The surface covered by this binder consisted mainly of an exposed β-strand, the helix following it and a neighbouring hairpin bearing hydrophobic side chains. The target was a bacterial helix-turn-helix transcriptional regulator, possibly a single domain of it, and the binder was a nanobody. All structures and binding outcomes described here were computed, not measured.

Target sequence: MNKNENQKVEYFVISKVAQMTNLHPQTLRYYERMGILKPSRSLGNIRLYSKQDVERVRQIKALTQDMGVNLAGVEIILRLTEQIEDIQNRWEKEREKLRNRIKDLETRISKGGAILL

Starting nanobody: QVQLQESGGGLVQAGGSLRLSCTTSGRTSGVRIMSWFRQAPGEEREFVGAIWLRSGSTDYADSVKGRFTISRDNAKNTFYLQMNSLKTEDTAVYYCAAVEPLDPLAERLIMYWGQGTQVTVSS

The predicted pose of the binder on its target:
């Protein structure tokens, strides 16, 4: 998987992203100029979008077309959403660490071991 | 399927030269473009240059045009990045990448990445 194997990543060109999201390529280029969309890679003049970028485009489309949010608001909403997800991921990792510690302590109690504070 | 191994990285003084190598092996029949990218600490991975295998055409990022040259040796299945007139801002991990289209219109692409080789340019 990771060590000596080459990383393999799928990308889509802008015309395919437009097709996948039912948007015009010019709309995607506009999102990019406004700074709310950034291609994952550029290969010379070819913009390459990841699956995560496609999902970001769907989010931008829903906020603008379905909810009437202007692009400045979209940028703020997407940034805040990322921050919330990052915080939630950190808390889940800490929660899992605590669950594992509790399970370890419960095992020591059932075996008659001493619990040290 | 495609296997890539970079080599040739190291420490070099500003103004010096260095040649990186990328050896390809395994199943390479679908690969259409060989490319080089680089990533400095705290930065995003950026395009350096590419060679289109059918035409032999090359393209380079503006920051390296005239200083870097991509070439190939088909007998050795090896691609090179010749880096001349190196600057401290060229310091980065350099990655070789093979690009394989998944459809006839090249609307979907797979990129295979090497592990990278460190280039450090001292002042």
């Amino acid at each position: 998987m990771n060590k000596n194997e080459n990383q393999k990543v799928e990308y889509f060109v802008i015309s395919k992203v437009a097709q996948m999201t039912n948007l015009h390529p010019q709309t995607l280029r506009y999102y990019e100029r406004m700074g709310i969309l950034k291609p994952s890679r550029s290969l010379g003049n070819i913009r390459l979008y990841s699956k995560q970028d496609v999902e970001r485009v769907r989010q931008i489309k829903a906020l603008t077309q379905d909810m009437g949010v202007n692009l400045a608001g979209v940028e703020i909403i997407l940034r805040l959403t990322e921050q919330i997800e990052d915080i939630q991921n950190r808390w889940e990792k800490e929660r899992e660490k605590l669950r594992n510690r509790i399970k370890d302590l419960e095992t020591r109690i059932s075996k008659g071991g001493a619990i040290l504070l | 399927q495609v296997q890539l191994q970079e080599s040739g990285g190291g420490l070099v003084q500003a103004g010096g030269s260095l040649r990186l190598s990328c050896t390809t092996s395994g199943r390479t029949s679908g690969v259409r473009i060989m490319s080089w990218f680089r990533q400095a600490p705290g930065e995003e991975r950026e395009f350096v240059g590419a060679i289109w295998l059918r035409s032999g055409s090359t393209d380079y990022a503006d920051s390296v045009k005239g200083r870097f040259t991509i070439s190939r040796d088909n007998a050795k299945n090896t691609f090179y990045l010749q880096m001349n007139s190196l600057k401290t801002e060229d310091t980065a991990v350099y990655y070789c990448a093979a690009v394989e289209p998944l459809d006839p219109l090249a609307e979907r692409l797979i990129m295979y990445w090497g592990q990278g080789t460190q280039v450090t340019v001292s002042s």

Numbering runs sequentially along each chain rather than by an antibody scheme, and residues belong to the binder unless marked as the target's.

In the starting model, the third complementarity-determining region (CDR3) and the framework just after it lay alongside the target strand. Glu107, Leu109, Met111 and Trp113 formed backbone hydrogen bonds with target Val13, Tyr11, Val9 and Gln7, respectively. Because side chains alternate between the faces of a strand, the intervening Arg108, Ile110 and Tyr112 met a different surface, which included target Lys8 and Glu10.

Trial 1 combined Leu102→Val, Leu109→Ile and Met111→Ile in CDR3, where the original side chains touched target Glu10, Leu48 and Tyr11, respectively. Predicted binding was essentially unchanged, and the starting design remained the current lead. Contacts with target Leu48 and some with target Glu10 disappeared, while Val99 reached target Leu43. The backbone pairing survived, which may have cushioned the losses.

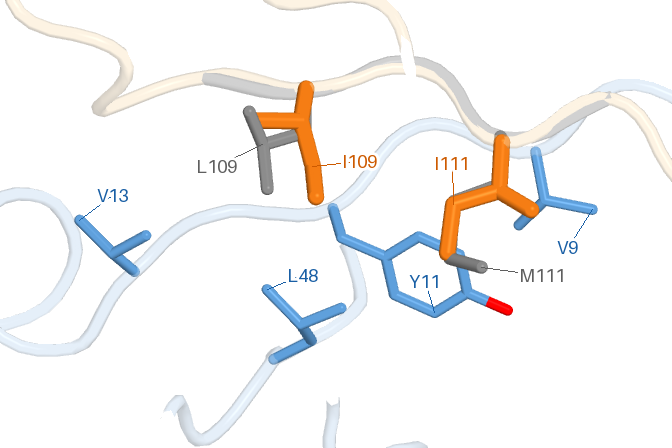
Met111→Ile and Leu109→Ile beside target Val9, Tyr11, Val13 and Leu48, with old side chains gray, new ones orange and target residues blue. These views use one predicted model apiece and draw its polar contacts as dashes; the text goes by what most predictions agree on, which may be fewer bonds.

Trial 2 paired Ile33→Met in CDR1 with Tyr112→Arg in CDR3. The isoleucine had grazed target Leu43, and the tyrosine had rested against target Lys8. The pair was predicted to be severely damaging, and no reliable binding pose emerged. Arginine beside a lysine could have caused repulsion, but neither substitution was isolated.

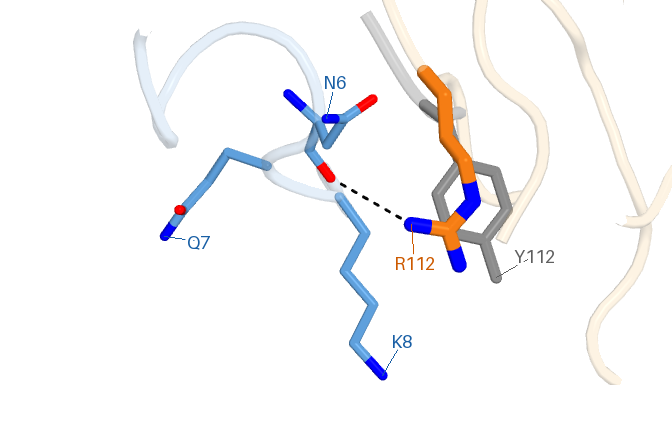
Tyr112→Arg near target Asn6, Gln7 and Lys8.

In trial 3, Ser35→Asp altered a CDR1 residue at the fringe of target Leu43, and Ile110→Leu altered one lying against target Lys8 and Glu10. The variant scored far below the current lead and could not be placed confidently. Burying a carboxylate near a leucine is costly, which offered one possible explanation.

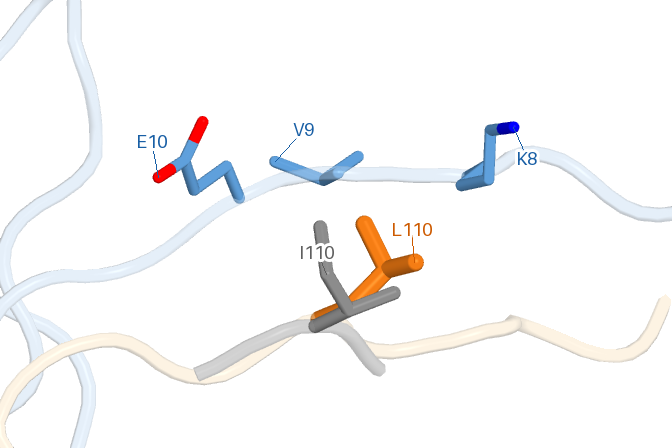
Ile110→Leu with target Lys8, Val9 and Glu10.

Trial 4 made Tyr112→Gln alone, removing the ring that met target Lys8. The substitution was predicted to be tolerated, without displacing the current lead. Glutamine touched target Asn6 instead, suggesting that this position did not require an aromatic ring.

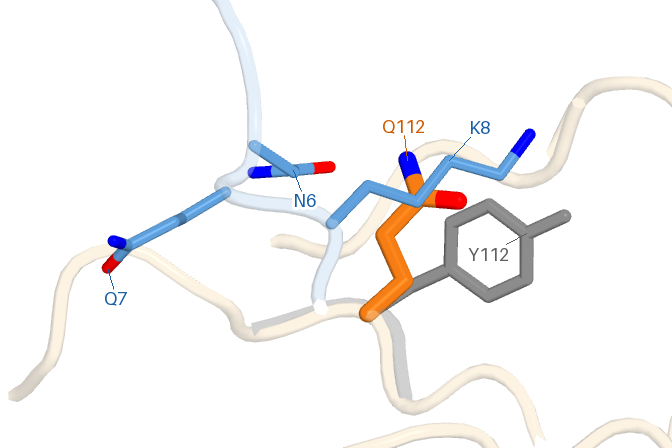
Tyr112→Gln alongside target Asn6, Gln7 and Lys8.

Trial 5 introduced Met111→Phe, where methionine had leaned on target Tyr11. This was expected to enhance affinity, and the variant became the current lead. Phenylalanine kept that contact and the backbone bond to target Val9 while also reaching target Leu43 and Leu48, although Trp113 lost its packing against target Gln7 and Arg41. The broad, rigid ring probably filled the hydrophobic patch between strand and hairpin more fully.

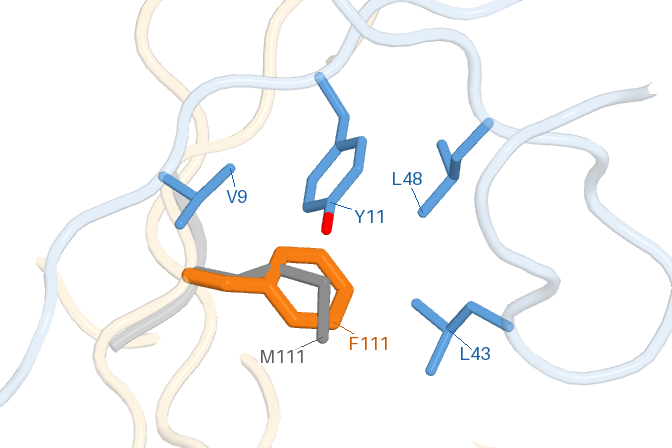
Met111→Phe among target Val9, Tyr11, Leu43 and Leu48.

Trial 6 brought together Leu109→Ile, Ile110→Val and Phe111→Ile. Leu109 had touched target Leu48, Ile110 target Lys8 and Glu10, and Phe111 the hydrophobic patch. Predicted binding was reduced. Positions 109 and 110 kept their partners and some contacts appeared, but Ile111 fell short of both target leucines. Losing the ring's reach was the likeliest cause, though it was not tested separately.

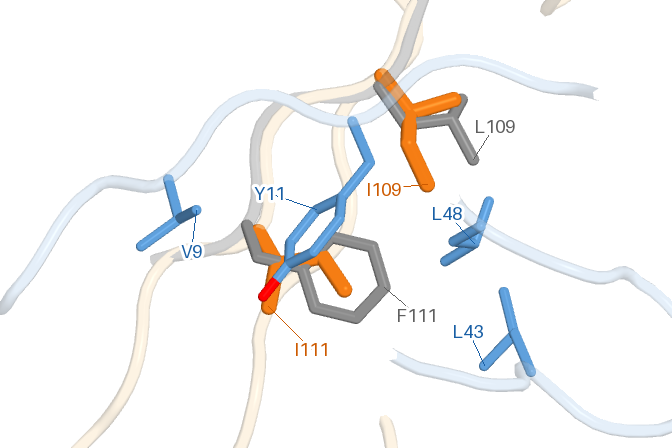
Phe111→Ile and Leu109→Ile facing target Val9, Tyr11, Leu43 and Leu48.

Trial 7 comprised Arg108→Gly, Ile110→Val and Phe111→Met. Arg108 had formed a salt bridge with target Glu10 and lain against target Phe12 and Lys16, while the other two had the partners just described. The modelled interface deteriorated sharply, leaving no dependable pose. Val110 and Met111 had each appeared in well-defined complexes, so suspicion fell on glycine, which removes the side chain and loosens the backbone.

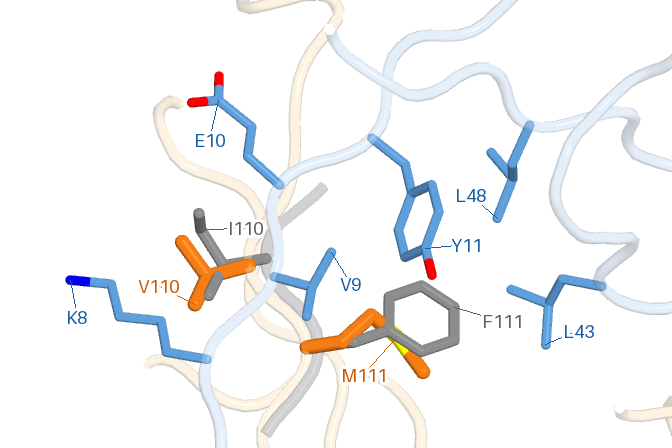
Phe111→Met and Ile110→Val, overlaid on the earlier design's pose, with target Lys8 through Tyr11, Leu43 and Leu48.

Trial 8 applied Arg108→Lys to that same salt-bridging residue, preserving its charge. The substitution was expected to reduce affinity. Lysine still lay against target Phe12 and Lys16 but did not pair with target Glu10, and Leu4 lost touch with target Asn6. Arginine's longer, forked side chain apparently contributed something beyond charge, at least in this design.

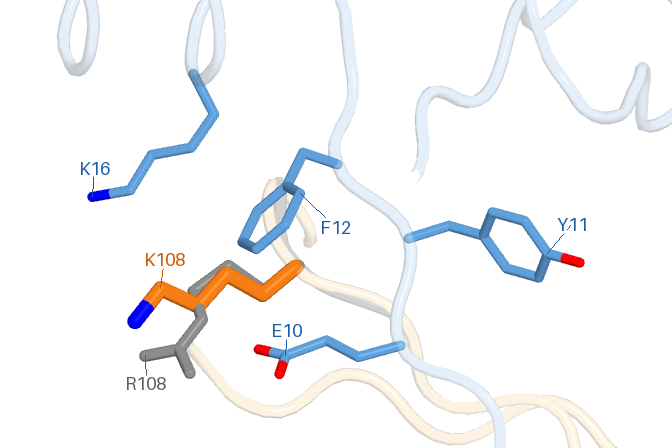
Arg108→Lys beside target Glu10, Tyr11, Phe12 and Lys16.

Trial 9 tested Ile33→Lys and Tyr112→Trp, replacing residues that brushed target Leu43 and contacted target Lys8, respectively. It scored below the current lead. Tryptophan retained the tyrosine's partner, Lys33 skimmed target Leu43 and Ile46, and Trp113 regained packing with target Gln7. A charge beside two hydrophobic residues may have been unfavourable, although the larger ring could also have contributed.

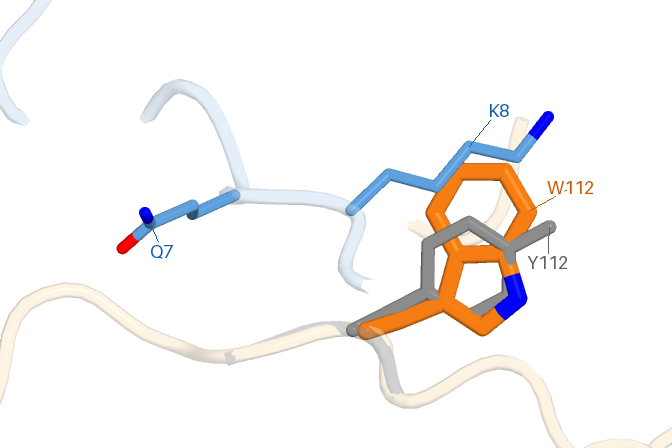
Tyr112→Trp next to target Gln7 and Lys8.

Trial 10 joined Leu102→Phe to Ile110→Leu. Both original residues touched target Glu10, and Ile110 also met target Lys8. Predicted binding was greatly reduced. The new side chains had the same partners as the old, so the contacts did not explain the decline.

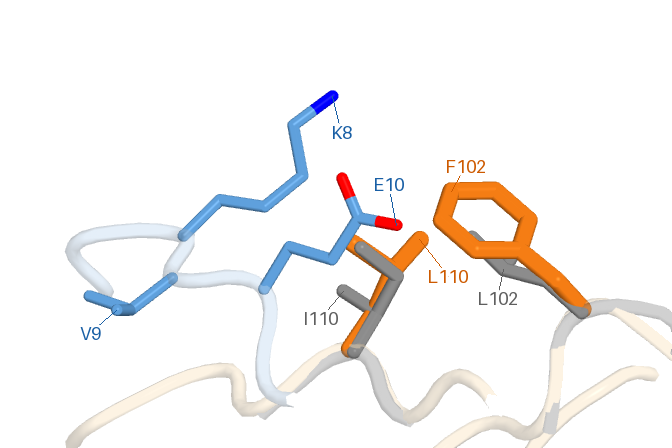
Ile110→Leu and Leu102→Phe near target Lys8, Val9 and Glu10.

Trial 11 isolated Ile110→Leu, opposite target Lys8 and Glu10. It scored about level with the current lead and was not kept. Leucine preserved both contacts, which implicated Phe102 in trial 10 and, less directly, Asp35 in trial 3, either alone or in combination with the leucine.

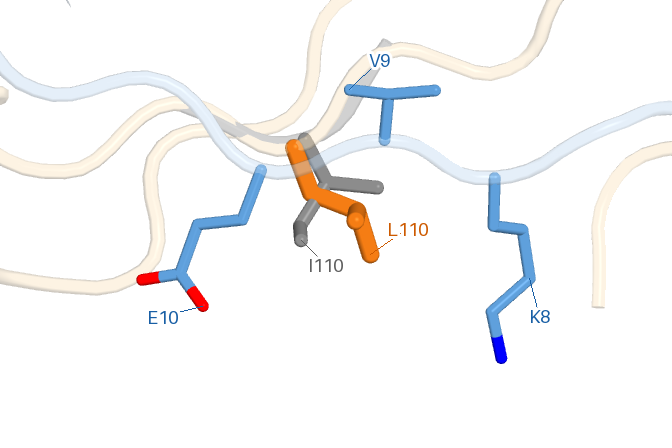
Ile110→Leu opposite target Lys8, Val9 and Glu10.

In trial 12, Arg108→Tyr replaced the salt-bridge partner of target Glu10, and Leu109→Tyr replaced a neighbour of target Leu48. Together they were predicted to be highly damaging, and the model found no convincing pose. Two bulky rings may have crowded the paired strands, but no reliable contacts were available to confirm this.

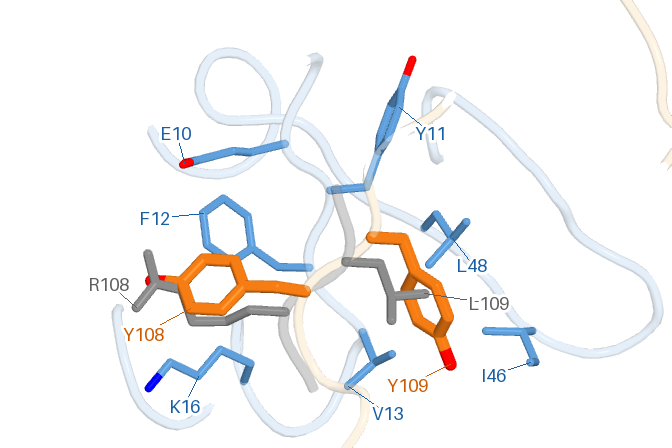
Leu109→Tyr and Arg108→Tyr with target Glu10 through Val13, Lys16, Ile46 and Leu48.

Trial 13 made Leu102→Arg, beside target Glu10, and Phe111→Glu, against target Tyr11, Leu43 and Leu48. Affinity was expected to fall steeply, and the binder's placement became uncertain. Putting a negative charge into the hydrophobic patch was a plausible cause, although Arg102 could have shared the blame.

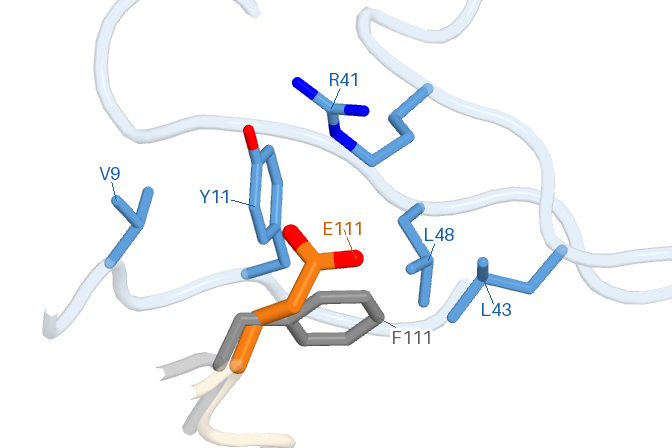
Phe111→Glu among target Val9, Tyr11, Arg41, Leu43 and Leu48.

Trial 14 combined Ala50→Gly in CDR2 with Ala106→Gly in CDR3. The alanines had made only glancing contact with target Leu43 and Val13, respectively. The modelled interface improved, and both glycines joined Phe111 in the current lead. Their own contacts stayed marginal, but Trp52 gained target Leu43, Phe47 gained target Ser42, and Phe37 shifted from target Leu43 to Ser42. Glu44 lost a salt bridge with target Lys38, while Arg45 no longer sat near the like-charged target Arg41. Removing the methyl groups may have let the nanobody settle differently against the hairpin, though neither glycine could be credited individually.

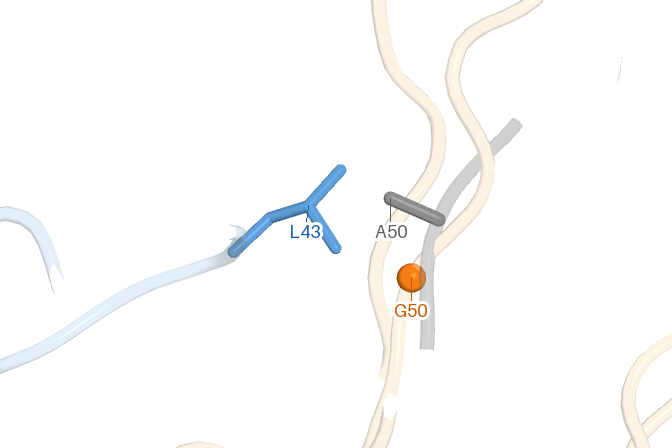
Ala50→Gly beside target Leu43.

Trial 15 introduced Ile33→Thr, Arg54→Lys and Ile110→Leu. Ile33 by then rested on target Leu43, Arg54 in CDR2 had no consistent partner, and Ile110 touched target Lys8 and Glu10. The combination was predicted to be advantageous, and all three entered the current lead. Thr33 stayed on target Leu43, Lys54 remained unengaged, and Leu110 kept only target Lys8, which also gained a hydrogen bond with Gln1. That bond may have helped, but the gain could not be assigned to one substitution.

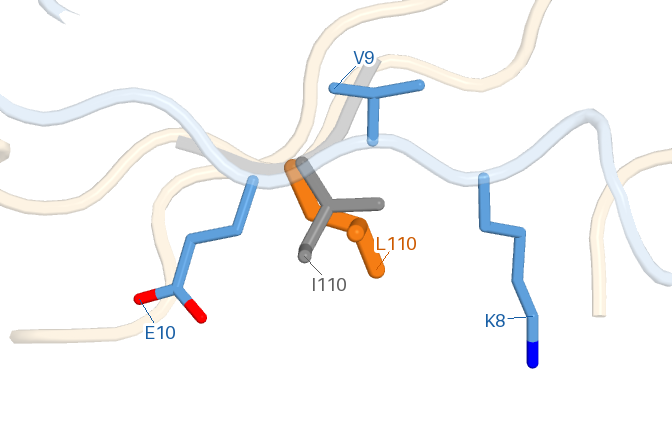
Ile110→Leu alongside target Lys8, Val9 and Glu10.

Trial 16 tried Trp52→Arg in CDR2 with Leu109→Ile and Leu110→Ile. In the current lead, these positions contacted target Leu43, Val13 and Lys8, respectively. Predicted binding was reduced. Arg52 still met target Leu43, and Ile109 kept its backbone bond but lost target Val13. Ile110 regained target Glu10, and the Gln1 hydrogen bond vanished. Poorer hydrophobic packing at position 52 or 109 may have been responsible.

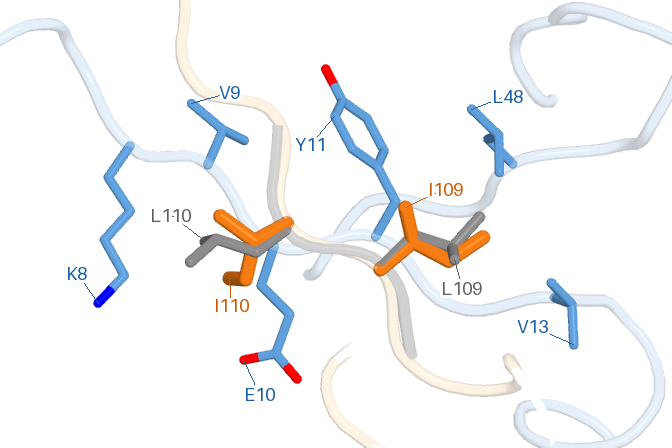
Leu109→Ile and Leu110→Ile with target Lys8 through Tyr11, Val13 and Leu48.

Trial 17 repeated Arg108→Lys in the newer background, where arginine still paired with target Glu10. This time it was predicted to be tolerated, though it was not adopted. As in trial 8, lysine lost the salt bridge and retained target Phe12 and Lys16. The bridge's value therefore seemed to depend on the rest of the interface.

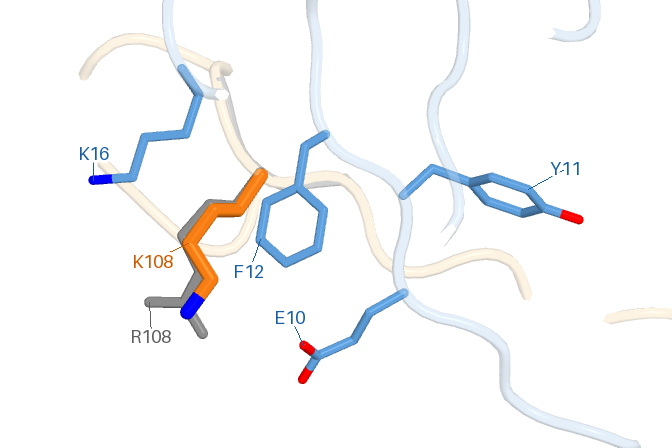
Arg108→Lys near target Glu10, Tyr11, Phe12 and Lys16.

Trial 18 paired Arg32→Lys, at a CDR1 position without a stable target contact, with Leu110→Ile, against target Lys8. Predicted binding was about the same, and the current lead stood. Lys32 found no partner, Ile110 added target Glu10, and the Gln1 hydrogen bond disappeared again. That bond thus appeared dispensable, strengthening the case against Arg52 or Ile109 in trial 16.

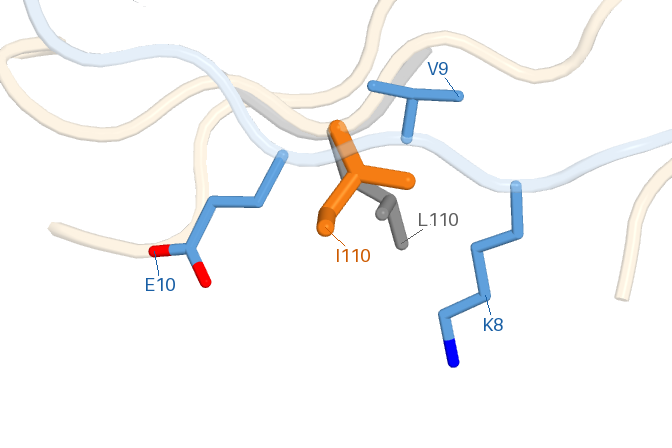
Leu110→Ile facing target Lys8, Val9 and Glu10.

Trial 19 made Phe111→Ser, where the ring then lay against target Tyr11 and Leu48. The modelled interface deteriorated, and phenylalanine was retained. Serine preserved the backbone bond to target Val9 and the contact with target Tyr11, but missed target Leu48. This single substitution supported the idea that hydrophobic reach mattered here in addition to strand pairing.

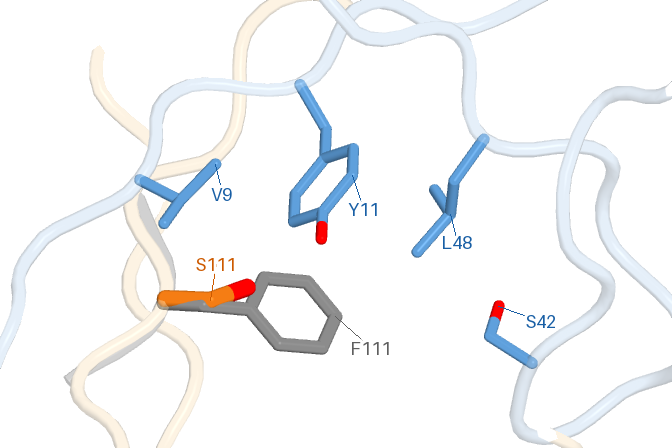
Phe111→Ser among target Val9, Tyr11, Ser42 and Leu48.

The best design overall came from trial 15 and carried Ile33→Thr, Ala50→Gly, Arg54→Lys, Ala106→Gly, Ile110→Leu and Met111→Phe. It scored far above the starting nanobody, with a confidently predicted interface.

Final nanobody: QVQLQESGGGLVQAGGSLRLSCTTSGRTSGVRTMSWFRQAPGEEREFVGGIWLKSGSTDYADSVKGRFTISRDNAKNTFYLQMNSLKTEDTAVYYCAAVEPLDPLGERLLFYWGQGTQVTVSS

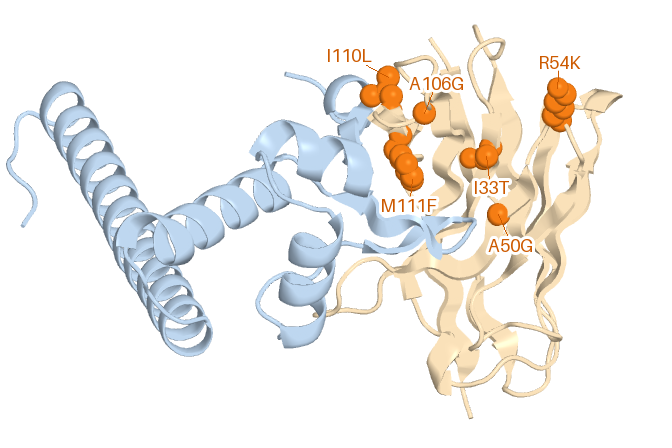
The whole final complex, with the target pale blue, the binder pale orange and side chains differing from the start as orange spheres.

Taken together, the predictions favoured a binder that extended the target's sheet through backbone bonds at positions 107, 109, 111 and 113. The clearest side-chain preference was for a large hydrophobic ring, phenylalanine, at 111, over target Tyr11 and Leu48. Arginine was the safest choice at 108, opposite target Glu10, although lysine sufficed in one background. Leucine was best supported at 109, while 110 accepted leucine or isoleucine and 112 accepted tyrosine or glutamine. Around target Ser42 and Leu43, the favoured arrangement used the aromatic Phe37, Phe47 and Trp52 with a small, neutral Thr33, accompanied by glycines at 50 and 106.

The predictions argued against a small or charged residue at 111. With less certainty, because the substitutions came in groups, they also disfavoured new charges near target Leu43, phenylalanine or arginine at 102, glycine at 108, tyrosines at 108 and 109, and arginine at 112 beside target Lys8.